The target is protein GrpE from the Microgenomates group.

Target sequence: MSKTKPIPNLDQSVKIAELEDKLKRSLADYINLQNRIEREKESFVFLITVSIIAKLLEALDDFELAQSHLQDKGLEMAITKFKSTLSSFGLTPIDALGKDFDPATMECLEAASGAKNKVLSIRKAGYLLNNQCLRPAGVVVGQDLDTKSNTQPS

Starting binder: MALVAAGVRAVAATMNDNALRVALRHLRHLIRMYEEDVADGVPGAREDLETLRELYRDLRETRRRVRAQ

Modelled complex:
């Protein structure tokens, strides 16, 4: 067994390899940490944006309600501009009219006579934010209100 | 993660039901990702997972209060 310090022995070569493996793992951990930090930042920005846009949709509802009574051309232009601004943040309306009812993006407020499972009308506008449902569309869904046995002969 | 969670809690007091629903769904997805990181032995992931679970619980309780009004 060698006791000389200037030349590495087998024990030092094993320790060098172990340290190199630990370095590789530390570099991988650093990259993974950077990816997690970016994911956290993206999540925070998303959650703040959701909070703000959801409140602004309440204001939009109020503006549209006021416009339904006022029918003012100036207010209509302002509402259109406000919608355009919200759209620039990734807000898009849910195109529900005439589609099959989808509980992921729609809430059934009322059932009425009409094409089974089809959206007959939209009572409250729904919106996606970056393809996630921020507010479901409030819809009237068609159903067959007649029973199959209601045609009994007298 | 602690600073992000503190920021989300501060905003959560102003969130309506729709915002809270979206936030809870997003946090649940994050929690699943961090559960995998813990299983893989990623350093610091357990502490982050605990923070996310606490945040999820707080927002779920906030949503219950909002829906009760």
């Amino acid at each position: 067994m060698s006791k000389t310090k200037p030349i590495p022995n087998l024990d030092q070569s094993v320790k060098i390899a172990e340290l190199e493996d630990k370095l590789k793992r530390s570099l991988a951990d650093y990259i993974n940490l950077q990816n997690r930090i970016e994911r956290e930042k993206e999540s925070f920005v998303f959650l703040i944006t959701v909070s703000i846009i959801a409140k602004l949709l309440e204001a939009l509802d109020d503006f549209e309600l006021a416009q339904s009574h006022l029918q003012d051309k100036g207010l209509e232009m302002a509402i259109t501009k406000f919608k355009s601004t919200l759209s620039s943040f990734g807000l898009t309306p849910i195109d529900a009219l005439g589609k099959d009812f989808d509980p992921a993006t729609m809430e059934c407020l009322e059932a009425a006579s009409g094409a089974k499972n089809k959206v007959l009308s939209i009572r409250k506008a729904g919106y996606l934010l970056n393809n996630q449902c921020l507010r479901p569309a409030g819809v009237v869904v068609g159903q067959d209100l007649d029973t199959k046995s209601n045609t009994q002969p007298s | 993660m602690a600073l992000v969670a503190a920021g989300v809690r501060a905003v959560a007091a102003t969130m309506n039901d729709n915002a809270l629903r979206v936030a809870l769904r997003h946090l649940r997805h994050l929690i699943r990702m961090y559960e995998e990181d813990v299983a893989d032995g990623v350093p610091g992931a357990r502490e982050d997972l605990e923070t996310l679970r606490e945040l999820y619980r707080d927002l779920r309780e906030t949503r219950r209060r909002v829906r009760a009004q």

All structures here are computed rather than measured, and each change in binding reflects how a structure prediction model rated that mutant's interface.

The first mutant was R9E, a charge reversal at a site in the binder's first helix with no steady target contact. Computed binding went up, and it became the running best. E9 made no lasting contact either, although the helix settled differently, with binder L3 and V4 now against target E40. The contacts offer no clear explanation for the gain.

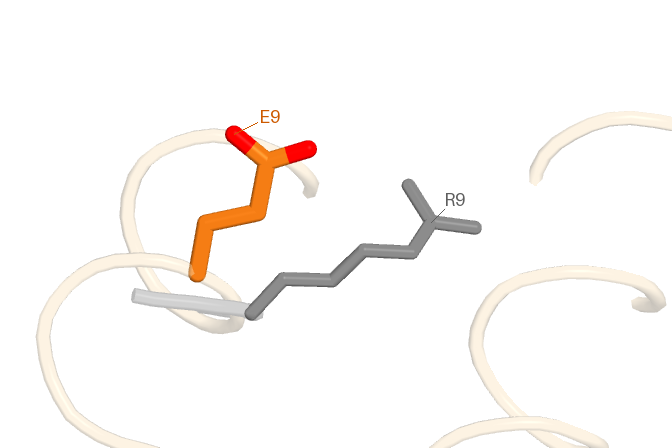
R9E, with no target residue close enough to draw; close-ups show old side chains in gray, new ones in orange and target residues in blue. In every panel, a dashed line is a polar contact in that particular model; the text counts only contacts that most of the models share.

N16H changed the loop after the first helix, where the asparagine hydrogen-bonded to target E58 and the backbone of target A54. Predicted binding was far weaker, and the model could no longer place the binder with confidence. A bulkier ring probably cannot reproduce the small amide's hydrogen-bond geometry.

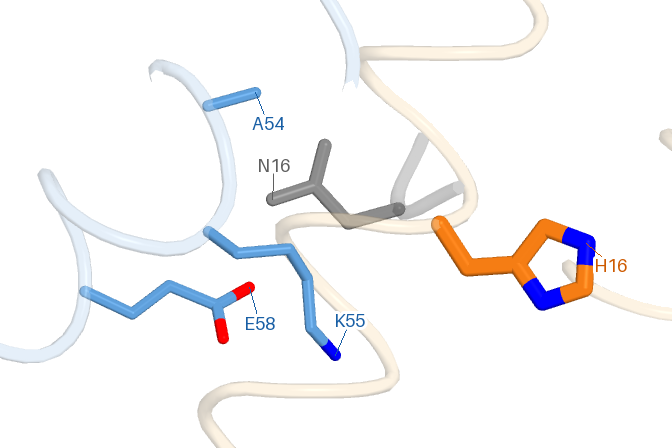
N16H laid onto the earlier pose, with target A54, K55 and E58.

H26Y replaced a second-helix histidine that hydrogen-bonded to target S43 and lay against target F46. This mutant was much less likely to bind, by the model, and had no reliable pose. Tyrosine may be too long for the space, with its hydroxyl overshooting the serine.

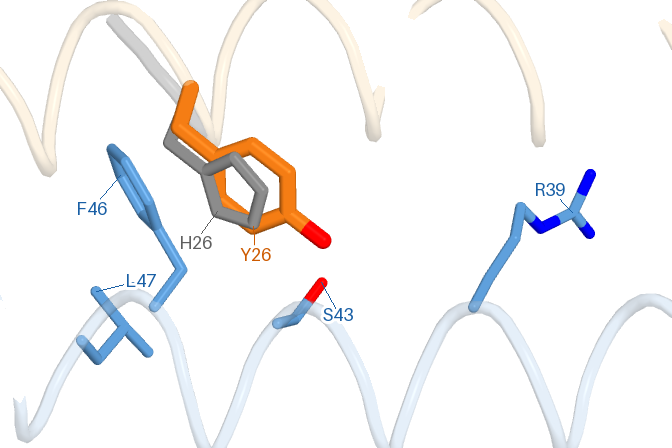
H26Y laid onto the earlier pose, with target R39, S43, F46 and L47.

In A2G+D48E, the binder's alanine only grazed target E40, while its third-helix aspartate formed a salt bridge with target R36. Computed binding held steady, and the pair was dropped. E48 lost the bridge and stayed near the like charge of target E40, suggesting that this bridge was dispensable.

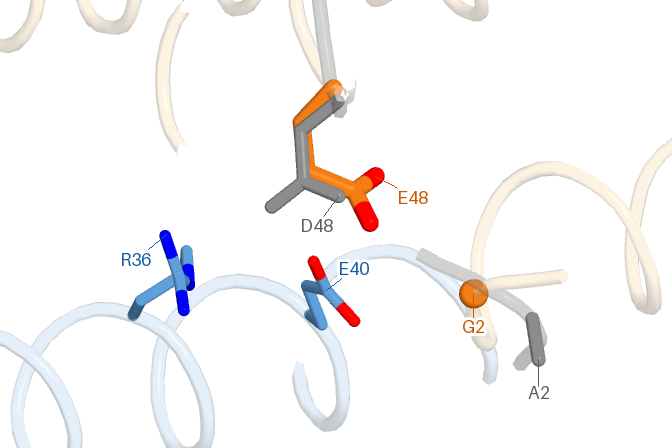
D48E and A2G, with target R36 and E40.

L3A+Y34F altered a first-helix leucine resting on target E40, K41 and F44, and a second-helix tyrosine resting on target R39. The modelled interface deteriorated sharply, leaving no trustworthy pose. Losing the leucine's bulk, the tyrosine's hydroxyl or both could be responsible.

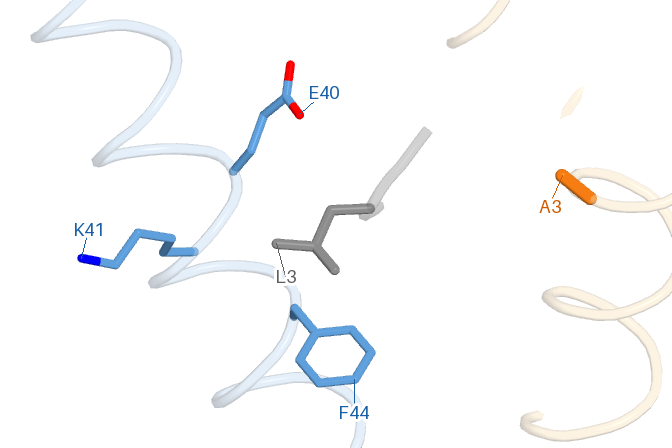
L3A laid onto the earlier pose, with target E40, K41 and F44.

T14I+A45L changed a threonine that brushed target S51 and K55 from the first helix, and an alanine that brushed target R36 from the third. The mutant underperformed badly in silico, with no convincing placement. Both mutations put larger hydrophobic groups beside polar residues, which may have crowded the interface, but neither can be blamed individually.

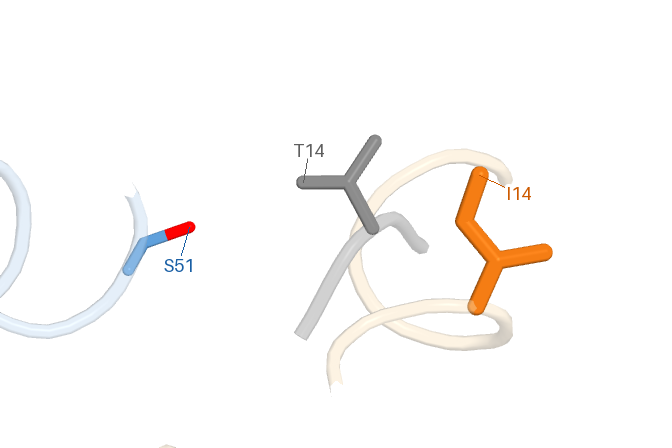
T14I laid onto the earlier pose, with target S51.

N18D+V42D introduced acids at a second-helix position lying against target R135 and a loop position just reaching target R36. Predicted binding was stronger, and both were carried forward. Binder D18 stayed against target R135, while binder D42 met target N32 and formed a salt bridge with R36. Negative charge plausibly suits both arginines, though the credit belongs to the pair.

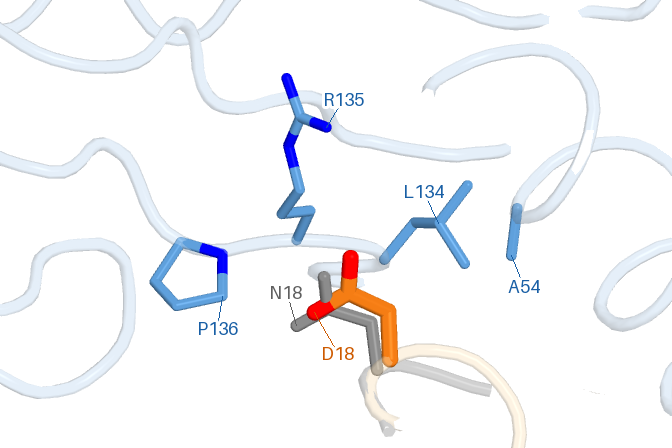
N18D, with target A54, L134, R135 and P136.

M33E replaced a second-helix methionine that packed against target R39. The model found it about as likely to bind as the running best, so methionine stayed. The glutamate hardly reached the arginine and made no salt bridge. Placing opposite charges near each other does not ensure that they pair.

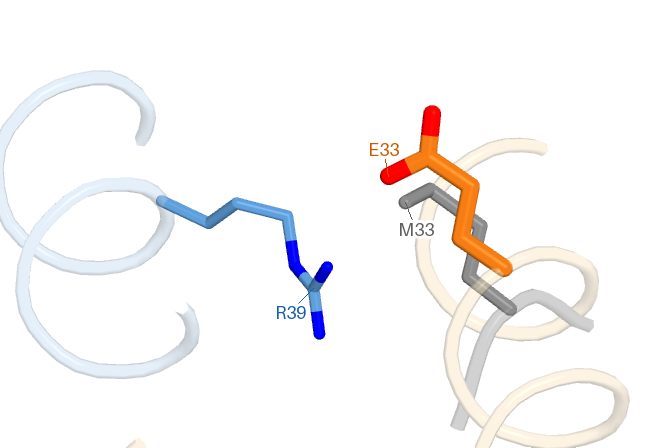
M33E, with target R39.

R25L removed a second-helix arginine that made only slight contact with target C133. Computed binding fell steeply. The leucine had no steady contact, the pose shifted, and the first helix lost packing against target F44, L47 and I48. The arginine's long polar side chain may help set the binder's position, though its light contact hardly explains so large an effect.

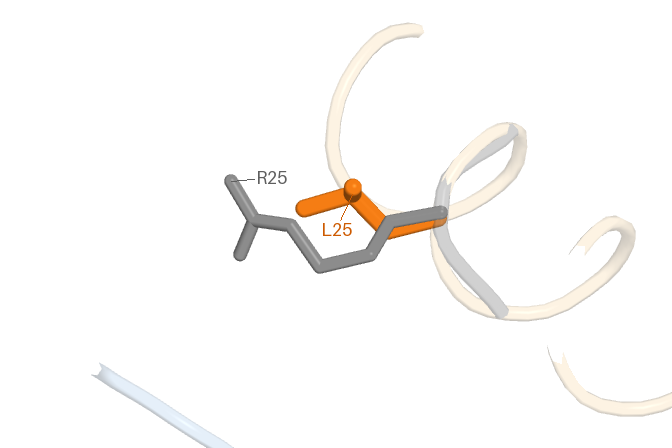
R25L, with the old binder laid onto the new pose and no target residue close enough to draw.

D17E lengthened an acid at the start of the second helix that had no regular partner on the target. The modelled interface was essentially unchanged, and the mutation was left behind. Glutamate kept the charge and likewise found no partner.

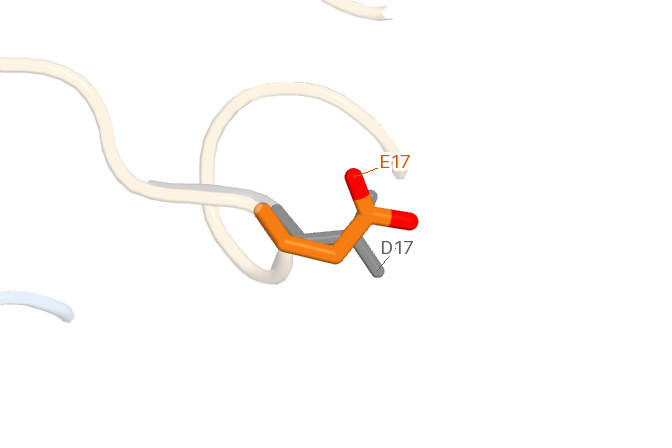
D17E, with no target residue close enough to draw.

M15G stripped the side chain from a loop methionine that lay on target S51. It outperformed the running best in silico and took its place. Glycine made no steady contact, but the first helix rearranged: binder A6 met target F44, V11 met target L47, and T14 took over at target S51, while binder L3 left target E40. A smaller, more flexible loop residue may have let the helix seat better.

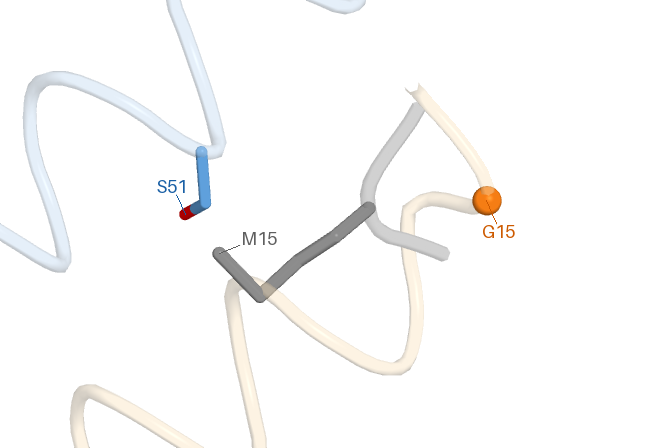
M15G, with target S51.

L3D+D37E changed the leucine on target K41 and F44, along with a second-helix aspartate salt-bridged to target R39. Predicted binding was about the same, and neither was kept. Binder D3 still touched target F44, E37 preserved the bridge, and binder Y34 gained a hydrogen bond to target E40. Leucine was evidently not required at position 3 in this setting.

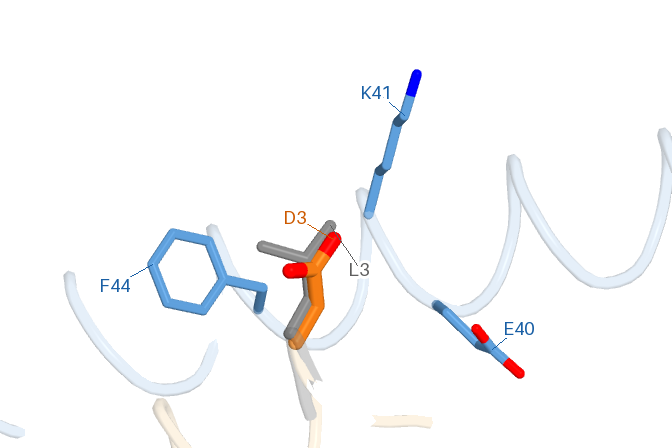
L3D, with target E40, K41 and F44.

A10K+D42I replaced a first-helix alanine that skimmed target I48 and S51, and the aspartate contacting target N32 and R36. Computed binding barely moved, so the running best stood. Binder K10 packed on target I48. Binder I42 kept the contact with target N32 but lost the salt bridge, while the backbone of binder P43 hydrogen-bonded to target R36. These new contacts may have offset the loss.

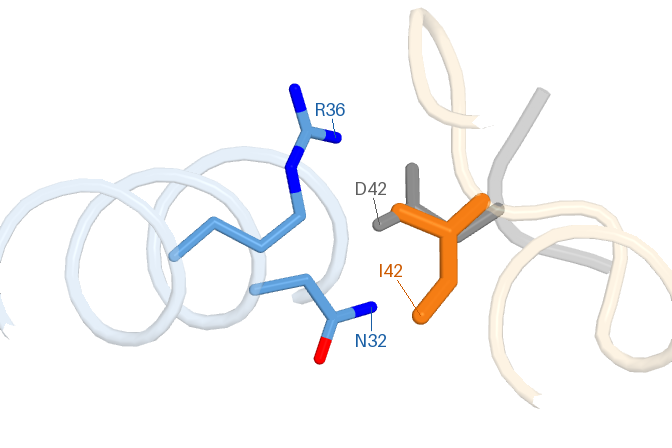
D42I, with target N32 and R36.

L3I+H26Q revisited the leucine on target K41 and F44, and the histidine on target S43, F46 and L47. The mutant performed on a par with the running best in silico and was not adopted. Binder I3 lay on target E40 and F44, while Q26 retained the hydrogen bond to target S43 and the packing on F46. Glutamine has roughly histidine's reach, which may be why it was tolerated where tyrosine was not.

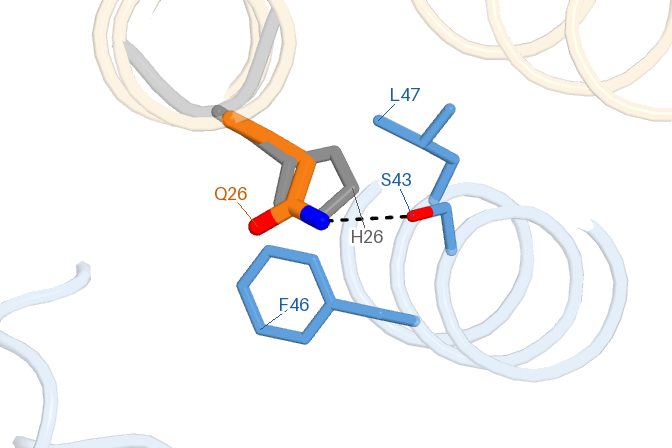
H26Q, with target S43, F46 and L47.

E9R+A23G restored the original arginine at a site with no steady target contact and trimmed a second-helix alanine that grazed target L47. Predicted binding showed no real change, and the pair was set aside. Binder R9 still had no partner, and G23 remained at the fringe of target L47. The earlier benefit of E9 may have depended on the surrounding sequence.

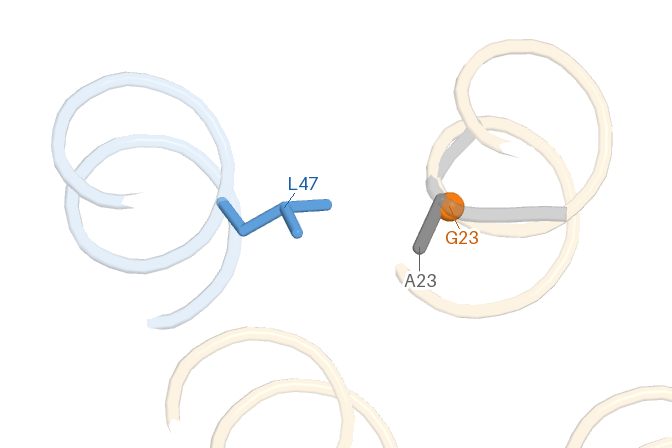
A23G, with target L47.

A23G alone removed that same methyl group beside target L47. The modelled interface neither improved nor deteriorated, and alanine stayed. Glycine kept the faint contact, suggesting that the methyl added little and that the reversal at position 9 had also been roughly neutral.

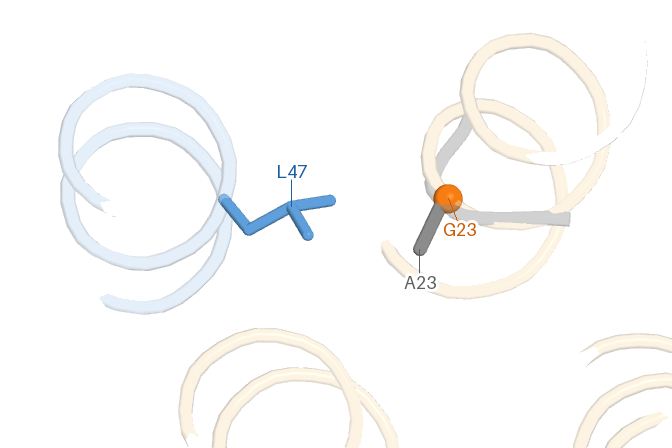
A23G on its own, with target L47.

The best design overall carried R9E+M15G+N18D+V42D, with a confidently modelled interface and far stronger predicted binding than the start.

Final binder: MALVAAGVEAVAATGNDDALRVALRHLRHLIRMYEEDVADGDPGAREDLETLRELYRDLRETRRRVRAQ

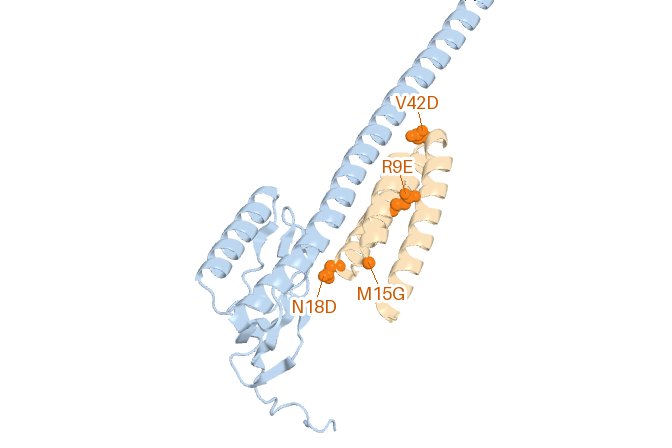
The final complex, with the target in pale blue, the binder in pale orange and side chains that differ from the start as orange spheres.

The predictions favor a binder that covers the target's hydrophobic F44, F46, L47, V50 and L134 with modest nonpolar side chains, here L3, A6, V11 and V22, and anchors them with well-fitted polar groups. Binder position 16 suits a small amide that hydrogen-bonds to target E58, and position 26 suits histidine or glutamine reaching target S43. Binder R21 and R25 hydrogen-bond to the backbone of target L134 and C133 in the final model, and R25 appears especially worth keeping. Glycine is preferred to methionine at binder position 15.

The modelled interface also favors acids near the target's arginines: binder D18 by R135, D37 by R39, and D42 and D48 by R36, although neither bridge to R36 seemed essential. The predictions argue against histidine at binder position 16, tyrosine at 26 and leucine at 25, and against the combinations L3A+Y34F and T14I+A45L.